# Side-chain chemistry of a minibinder against a probable thymidylate kinase

The site on the probable thymidylate kinase of Methanococcus aeolicus places charged side chains and exposed backbone beside aliphatic and aromatic surfaces. A binder has to fit this mixed terrain while compensating the polar groups it separates from water. Here the binder is a protein of 84 residues. All structures and effects come from computational modelling, so they are plausible predictions that no experiment has checked.

Target sequence: MNKFIVFEGIDGSGKTTQAKLLADYLNGIYTCEPTNGEIGQLIRKVLGGKNCEKESLALLFAGDRVEHIKEIEHKLIENMVICDRYVYSSMVYQSIQGIDIDFIASINRFAKIPDVLIYLDVSIEESLKRMGDRDSKEIFENKEILQKVNKKYMNIINERLFEPKNGYILINTDNKTVEEVHKEIIKKLMDKKIIL

Starting binder: QKPEIEFLVHQWGPDEDQEIIREALRILRRPGLSREEKRAELIALFRRFGIDAEAEADALIDAYERNDGDAFGDTILAILLKLR

Here is the predicted structure of the unmutated complex.
């Protein structure tokens, strides 16, 4: 049976690289949120600076996700599906924007529950290095944001919000190569019997 | 406008989209660069990702200087659609 696998992580965690490597390994399909659909394109404009109320942005992500779930379900008929960001991103980033987490959960109640969430953890210091931050003010501001994001991801995982069917795979990426992280992901998926 | 995009860049996915936006903002913010220098650096950035976006580089600079978030967001989407 084909599996729906989600990747989440802070900046510099390597989440997209690992999601694409796993999709290639499984001969599966890589997909991401926001999507390339019409709602997803509007979201990309907003993330790029277009004016939008924070509540509207939360609703747009939820709407894009409803459309995306239908695509994911069709793809799951023939392939494993690896999704780069999902409802967990909405819970983290939009709650930090100040939106009530119960509201975010309610507008996303139609979200398909994944088989597993792979959270790629990285120290804030390593993340800033990978992103090339060099200005001391930029470093300080990004450090504060990334600490909040990481803490919020851990809260969501510990509170089991939208808990995946087979739980979580938490992988620290500090001082590991892309290949080492990839091999560790495969091993943990095998240990959970999600893949053979 | 500025504080919101500083936060929202962290929510970008996939990582390539995030890197393009982050680096473009660094070029646009950098003091002491002329318009021509900013333009050249933006074009070089986009070419590293296989994107030919000379008109979009001009549009980004114009939107940034006007503090026009709507134009900036529209231009960002136009650039990212070429990454596909």
């Amino acid at each position: 049976m084909n599996k729906f696998i989600v990747f989440e992580g802070i900046d510099g965690s390597g989440k997209t690289t690992q999601a694409k490597l796993l999709a290639d390994y499984l001969n599966g399909i890589y997909t991401c949120e926001p999507t390339n659909g019409e709602i997803g394109q509007l979201i990309r404009k907003v993330l790029g600076g277009k004016n939008c109320e924070k509540e509207s942005l939360a609703l747009l992500f939820a709407g894009d996700r409803v459309e995306h779930i239908k695509e994911i379900e069709h793809k799951l008929i023939e392939n494993m599906v690896i999704c780069d960001r999902y409802v967990y991103s909405s819970m983290v980033y939009q709650s930090i924007q100040g939106i009530d987490i119960d509201f975010i959960a309610s507008i996303n109640r139609f979200a398909k529950i994944p088989d597993v969430l792979i959270y790629l953890d990285v120290s804030i210091e390593e993340s800033l290095k990978r992103m090339g931050d060099r200005d001391s003010k930029e470093i300080f501001e990004n450090k504060e944001i990334l600490q909040k994001v990481n803490k919020k991801y851990m809260n969501i995982i510990n509170e089991r919000l939208f808990e995946p069917k087979n739980g979580y795979i938490l992988i620290n990426t500090d001082n590991k190569t892309v290949e080492e992280v990839h091999k560790e992901i495969i091993k943990k998926l095998m240990d959970k019997k999600i893949i053979l | 406008q500025k504080p919101e995009i500083e936060f929202l860049v962290h929510q970008w996915g996939p990582d390539e989209d995030q890197e393009i936006i982050r680096e473009a903002l660094r070029i646009l913010r950098r003091p002491g660069l002329s318009r021509e220098e900013k333009r050249a650096e933006l074009i070089a950035l986009f070419r590293r990702f296989g994107i030919d976006a000379e008109a979009e580089a001009d549009a980004l600079i114009d939107a940034y200087e006007r503090n026009d978030g709507d134009a900036f967001g529209d231009t960002i989407l136009a650039i990212l659609l070429k990454l596909r």

Binder helix 1 lies against target Leu47, Phe61 and Tyr93. The following loop and helix 2 reach target Lys15, Thr16, Arg44 and Met131, while helix 5 runs along target Gln41 to Asn51. Every mutation is in the binder, and each variant is made from and compared with the reference, the best design so far.

## The central loop and surrounding helices

The first variant combines P14Y, R22W and D70H, and predicted affinity falls sharply. In the reference, binder Pro14 rests on target Thr16 and Cys32, binder Arg22 on target Met131, and binder Asp70 on target Lys50. The variant cannot be placed reliably. Its bulky rings may fit poorly, but no single mutation can be blamed.

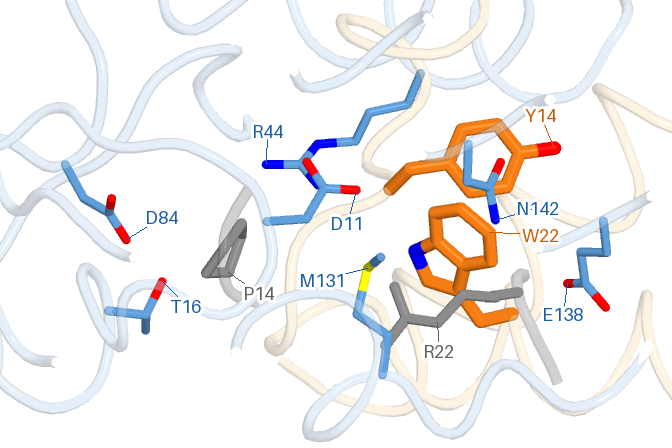
P14Y and R22W, laid onto the reference pose near target Thr16 and Met131, with old side chains gray, new ones orange and target residues blue. Each close-up shows one of several predicted models, with close polar atoms joined by dashes; the discussion ignores those that don't recur across predictions.

For L8Q, W12Q, D17Q and R29N, the predicted effect is strongly negative. Binder Leu8 and Trp12 ordinarily cover target Leu47, and binder Asp17 forms a salt bridge with target Arg44. No dependable complex emerges, plausibly because neutral, polar glutamine supplies neither the hydrophobic surface nor the charge.

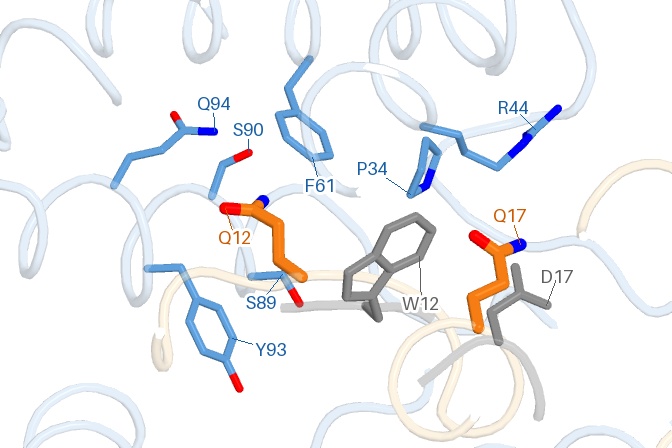
W12Q and D17Q with target Arg44, Phe61 and Tyr93.

H10R, D74W and L80D together bring a large fall in predicted affinity. In the reference, binder His10 hydrogen-bonds to target Asp11 and Asn142, and binder Asp74 pairs with target Lys45 and Lys50. Binder Leu80 has no persistent target contact, so aspartate there might instead disturb the binder's fold. The variant's placement is too uncertain to separate these possible causes.

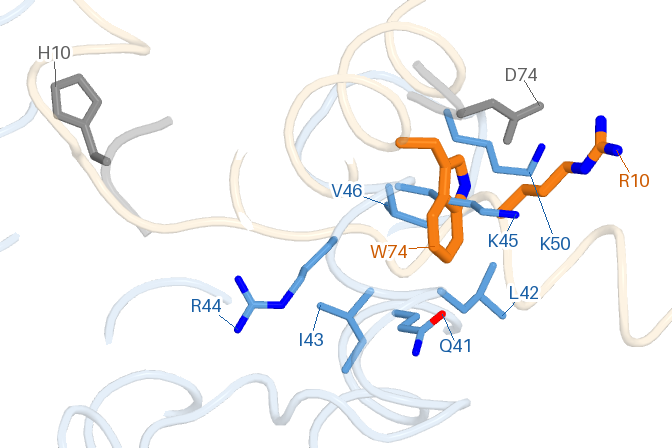
H10R and D74W, laid onto the reference pose, with target Arg44, Lys45 and Lys50.

## The amino terminus and helix 1

With K2L alone, predicted affinity rises. Neither lysine nor leucine at this position holds a steady contact with the target. Elsewhere, the backbone of binder Gly13 gains a hydrogen bond to target Arg44, while binder Trp12 loses its hydrogen bonds to target Leu47 and Arg85. These shifts do not readily explain the gain. The variant becomes the reference.

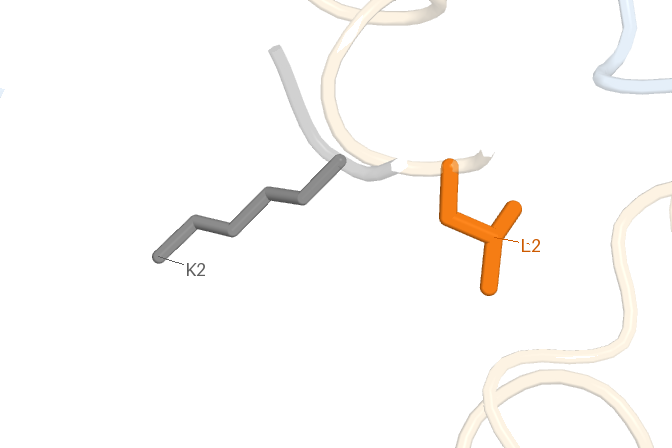
K2L, with no target residue near enough to be drawn.

The predicted effect of F7Y, H10P, Q18V and D70E is negative. Binder Phe7 sits among target Tyr93, Ile96, Gln97 and Ile145, whereas tyrosine makes no lasting contact, perhaps because its hydroxyl is costly to bury. Binder Pro10 still touches target Asp11 but lacks histidine's side-chain hydrogen bonds and may distort the helix. Binder Glu70 exchanges contacts with target Asn51 for a salt bridge to Lys50.

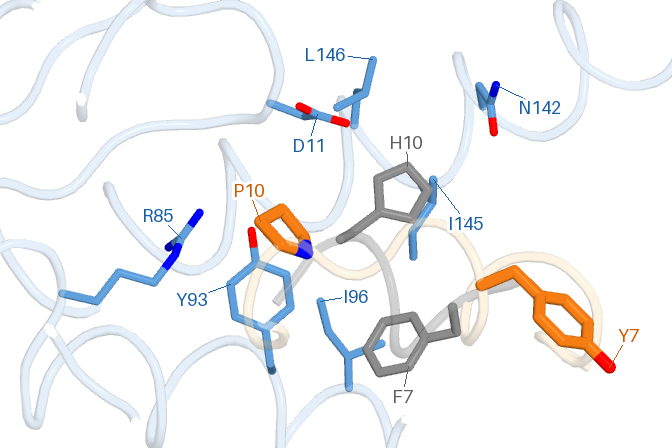
H10P and F7Y with target Asp11, Tyr93, Ile96 and Asn142.

When F7L, E16L, D70E and D74E are combined, predicted affinity falls steeply. Leucine removes the ring at binder position 7 and the charge through which binder Glu16 pairs with target Lys20. The helix 5 mutations keep their charge but lengthen the side chains. Any of these could contribute, since the model finds no convincing bound arrangement.

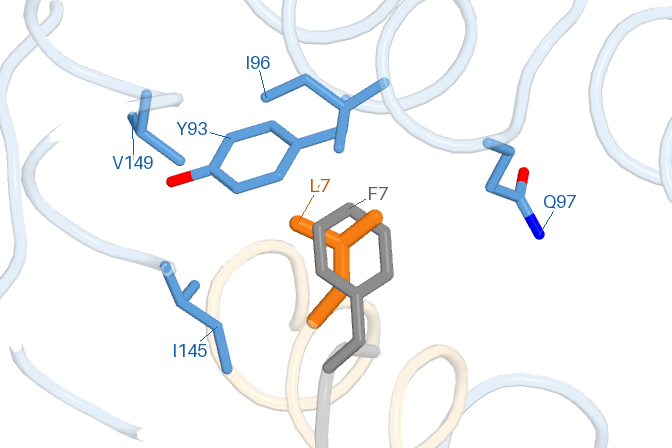
F7L with target Tyr93, Ile96, Gln97 and Ile145.

E6I, Q11M, D17E and I76V have a positive predicted effect. Binder Ile6 removes a negative charge close to target Glu141, probably easing repulsion. Binder Met11 gives up glutamine's hydrogen bond to target Gln94 but keeps contact with Phe61 and Tyr93 and reaches Leu47 and Leu57, surroundings suited to a flexible nonpolar chain. Binder Glu17 preserves the salt bridge to target Arg44, and binder Val76 settles against target Gly48. Their separate contributions are unknown, and all four are carried forward.

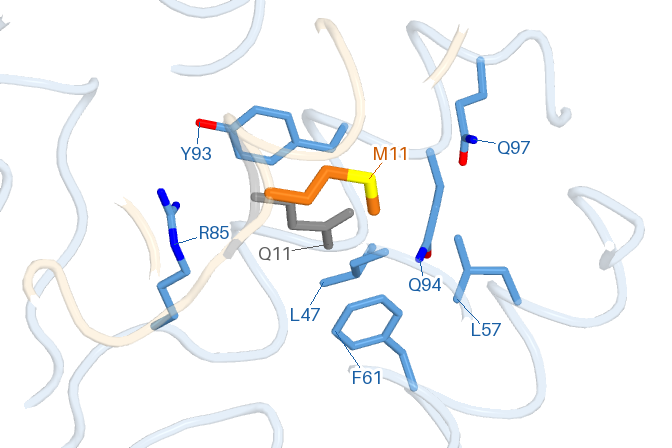
Q11M with target Leu47, Leu57, Phe61 and Tyr93.

Predicted affinity falls with F7W, M11Y and V76H. Binder Trp7 touches target Leu47 and Gln97, abandoning Tyr93, Ile96 and Ile145. Binder Tyr11 loses methionine's contact with target Leu57, while binder His76 remains against target Gly48. The larger rings may shift helix 1, consistent with the loss of the backbone hydrogen bond between binder His10 and target Arg85.

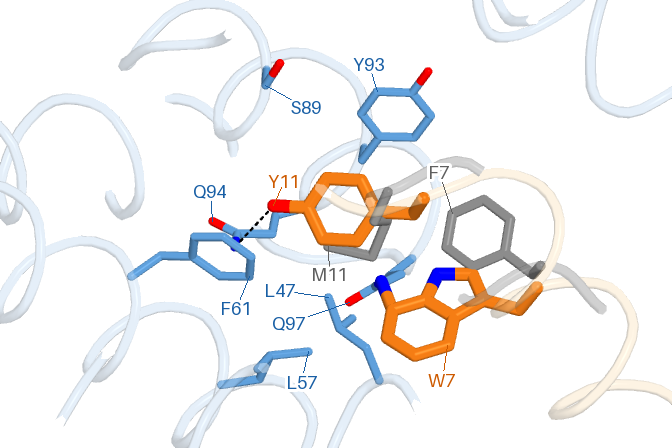
M11Y and F7W with target Leu47, Phe61, Tyr93 and Gln97.

## Helix 2 and the loop before it

A variant carrying I6G, E17V and R26V shows a strongly negative predicted effect. Binder Val17 cannot maintain the salt bridge to target Arg44. Binder Val26 forfeits arginine's salt bridges to target Asp133 and Glu138 and its hydrogen bond to the target Met131 backbone. Lost charge pairing is a likely cause, although glycine and valine may also make the helices less stable.

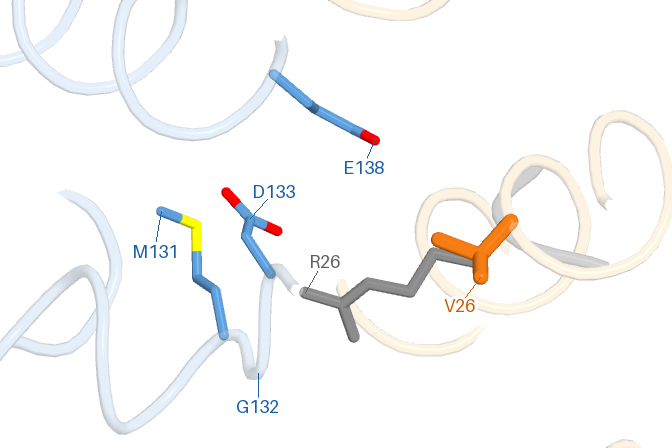
R26V with target Met131, Asp133 and Glu138.

With W12F, P14V and F72H, the predicted effect is positive. Binder Phe12 covers target Arg44 and Leu47 as tryptophan does, and binder Val14 takes over proline's contact with target Cys32. Where phenylalanine only grazes target Gly48, the polar ring of binder His72 hydrogen-bonds to its backbone. Binder Glu17 also lies more closely against target Arg44, though binder Met11 loses target Leu57. The three mutations enter the reference together.

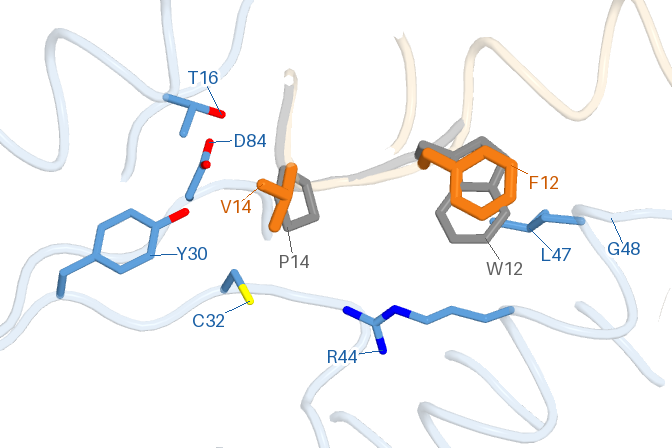
W12F and P14V with target Cys32, Arg44 and Leu47.

L8R, D15F, H72Y and L80A produce a steep fall in predicted affinity. Binder Asp15 forms a salt bridge with target Lys15 and hydrogen bonds with the side chain and backbone of target Thr16, whereas phenylalanine merely brushes that threonine. Binder Tyr72 loses the hydrogen bond to target Gly48. Binder Arg8 gains hydrogen bonds to the backbone of target Val46 and Lys50, but these apparently do not compensate.

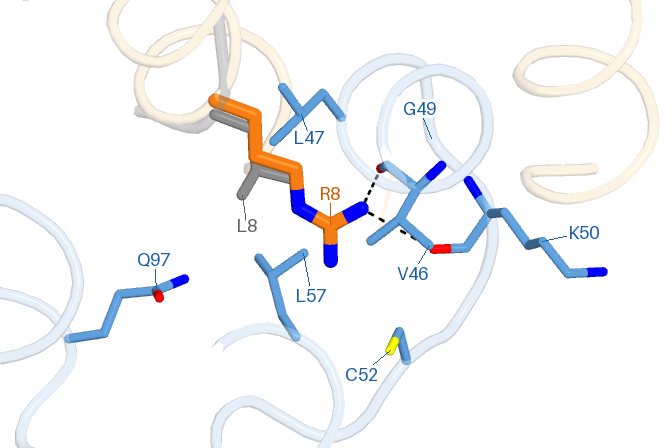
L8R with target Val46, Leu47 and Lys50.

For F12L, E17N and L77I, predicted affinity falls a long way. Target Arg44 normally meets the ring of binder Phe12, the carboxylate of binder Glu17 and the side chain of binder Leu77. Altering these together may dismantle the fit around that arginine, although the variant yields no trustworthy complex in which to check.

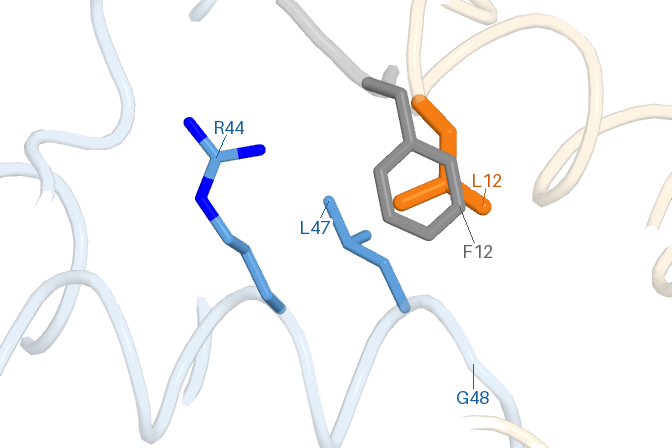
F12L with target Arg44, Leu47 and Gly48.

## The surface around target Leu47

The combination of F7M, L8V and G73D has a large negative predicted effect. It removes the ring of binder Phe7 and shortens binder Leu8, which leans on target Leu47. Binder Gly73 skims target Lys45, Gly48, Gly49 and Lys50, where aspartate may lack room. The variant's position on the target is unresolved, so these explanations are tentative.

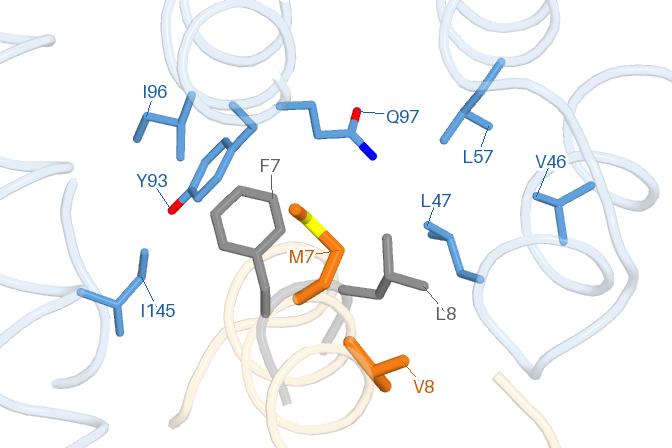
F7M and L8V with target Leu47, Tyr93 and Ile96.

F12W alone restores tryptophan, and predicted affinity falls. Either ring contacts target Arg44 and Leu47. With tryptophan, binder Met11 regains target Leu57, but binder Glu17 loses its close packing against target Arg44. This comparison isolates a preference for phenylalanine in this background, possibly because the smaller ring lets the charged pair fit together better.

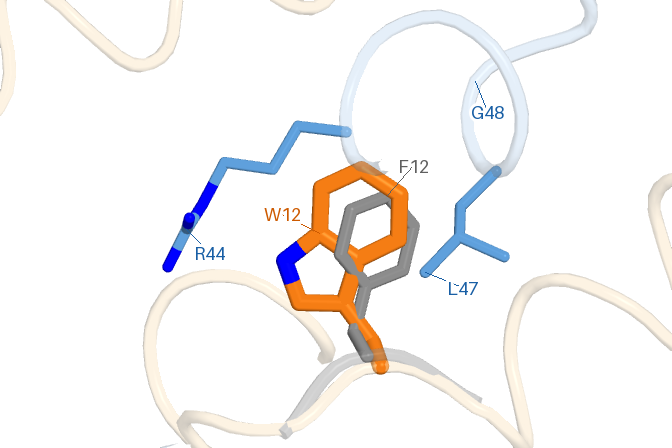
F12W with target Arg44, Leu47 and Gly48.

When I6N and D74S accompany F12W, predicted affinity is essentially unchanged. Binder Asn6 only grazes target Glu141. Binder Ser74 loses the salt bridge to target Lys45, while binder Asp70 gains one to target Lys50. The added mutations seem to offset the cost of tryptophan, though neither is isolated. The reference is retained.

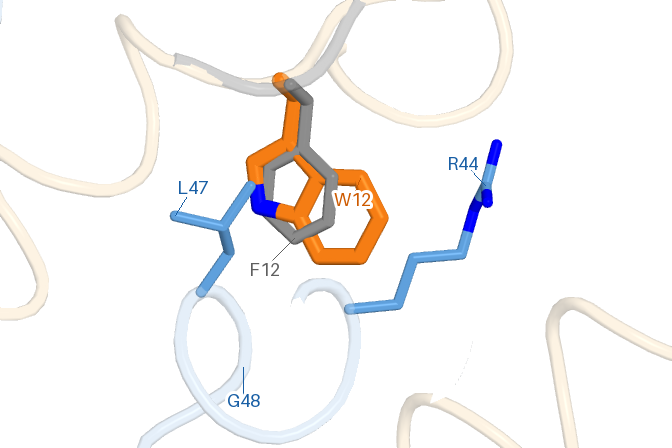
F12W in this variant, with target Arg44, Leu47 and Gly48.

## The interface as a whole

The best design carries K2L, E6I, Q11M, W12F, P14V, D17E, F72H and I76V. Its predicted affinity is far above that of the starting binder, and its interface is modelled with confidence.

Final binder: QLPEIIFLVHMFGVDEEQEIIREALRILRRPGLSREEKRAELIALFRRFGIDAEAEADALIDAYERNDGDAHGDTVLAILLKLR

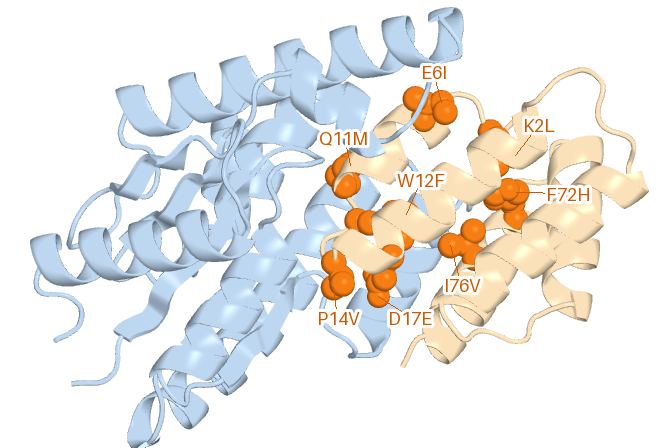
The final complex, with the target pale blue, the binder pale orange and side chains that differ from the start as orange spheres.

The predictions favor a nonpolar center of moderately sized side chains. Binder Phe7 lies against target Tyr93, Ile96 and Ile145, binder Leu8 against target Leu47, and binder Met11 against target Leu47, Phe61 and Tyr93. Binder Phe12 covers target Arg44 and Leu47. Leucine is also preferred to lysine at binder position 2, which touches target Gly49 in the final complex.

Around this center, the favored designs match the target's polar groups. Acids at binder positions 15 and 17 face target Lys15 and Arg44, and binder Arg26 faces target Glu138. Binder His10 hydrogen-bonds to target Asp11 and Asn142, and binder His72 to the backbone of target Gly48. The salt bridge from binder Asp74 appears more dispensable.

The predictions disfavor variants that enlarge the rings at binder positions 7 and 12, remove the charges at 15, 17 or 26, or replace His10 or Gly73. An acid at position 6, beside target Glu141, is probably also best avoided. Only positions 2 and 12 are tested singly, so the other preferences are inferred from combined mutations.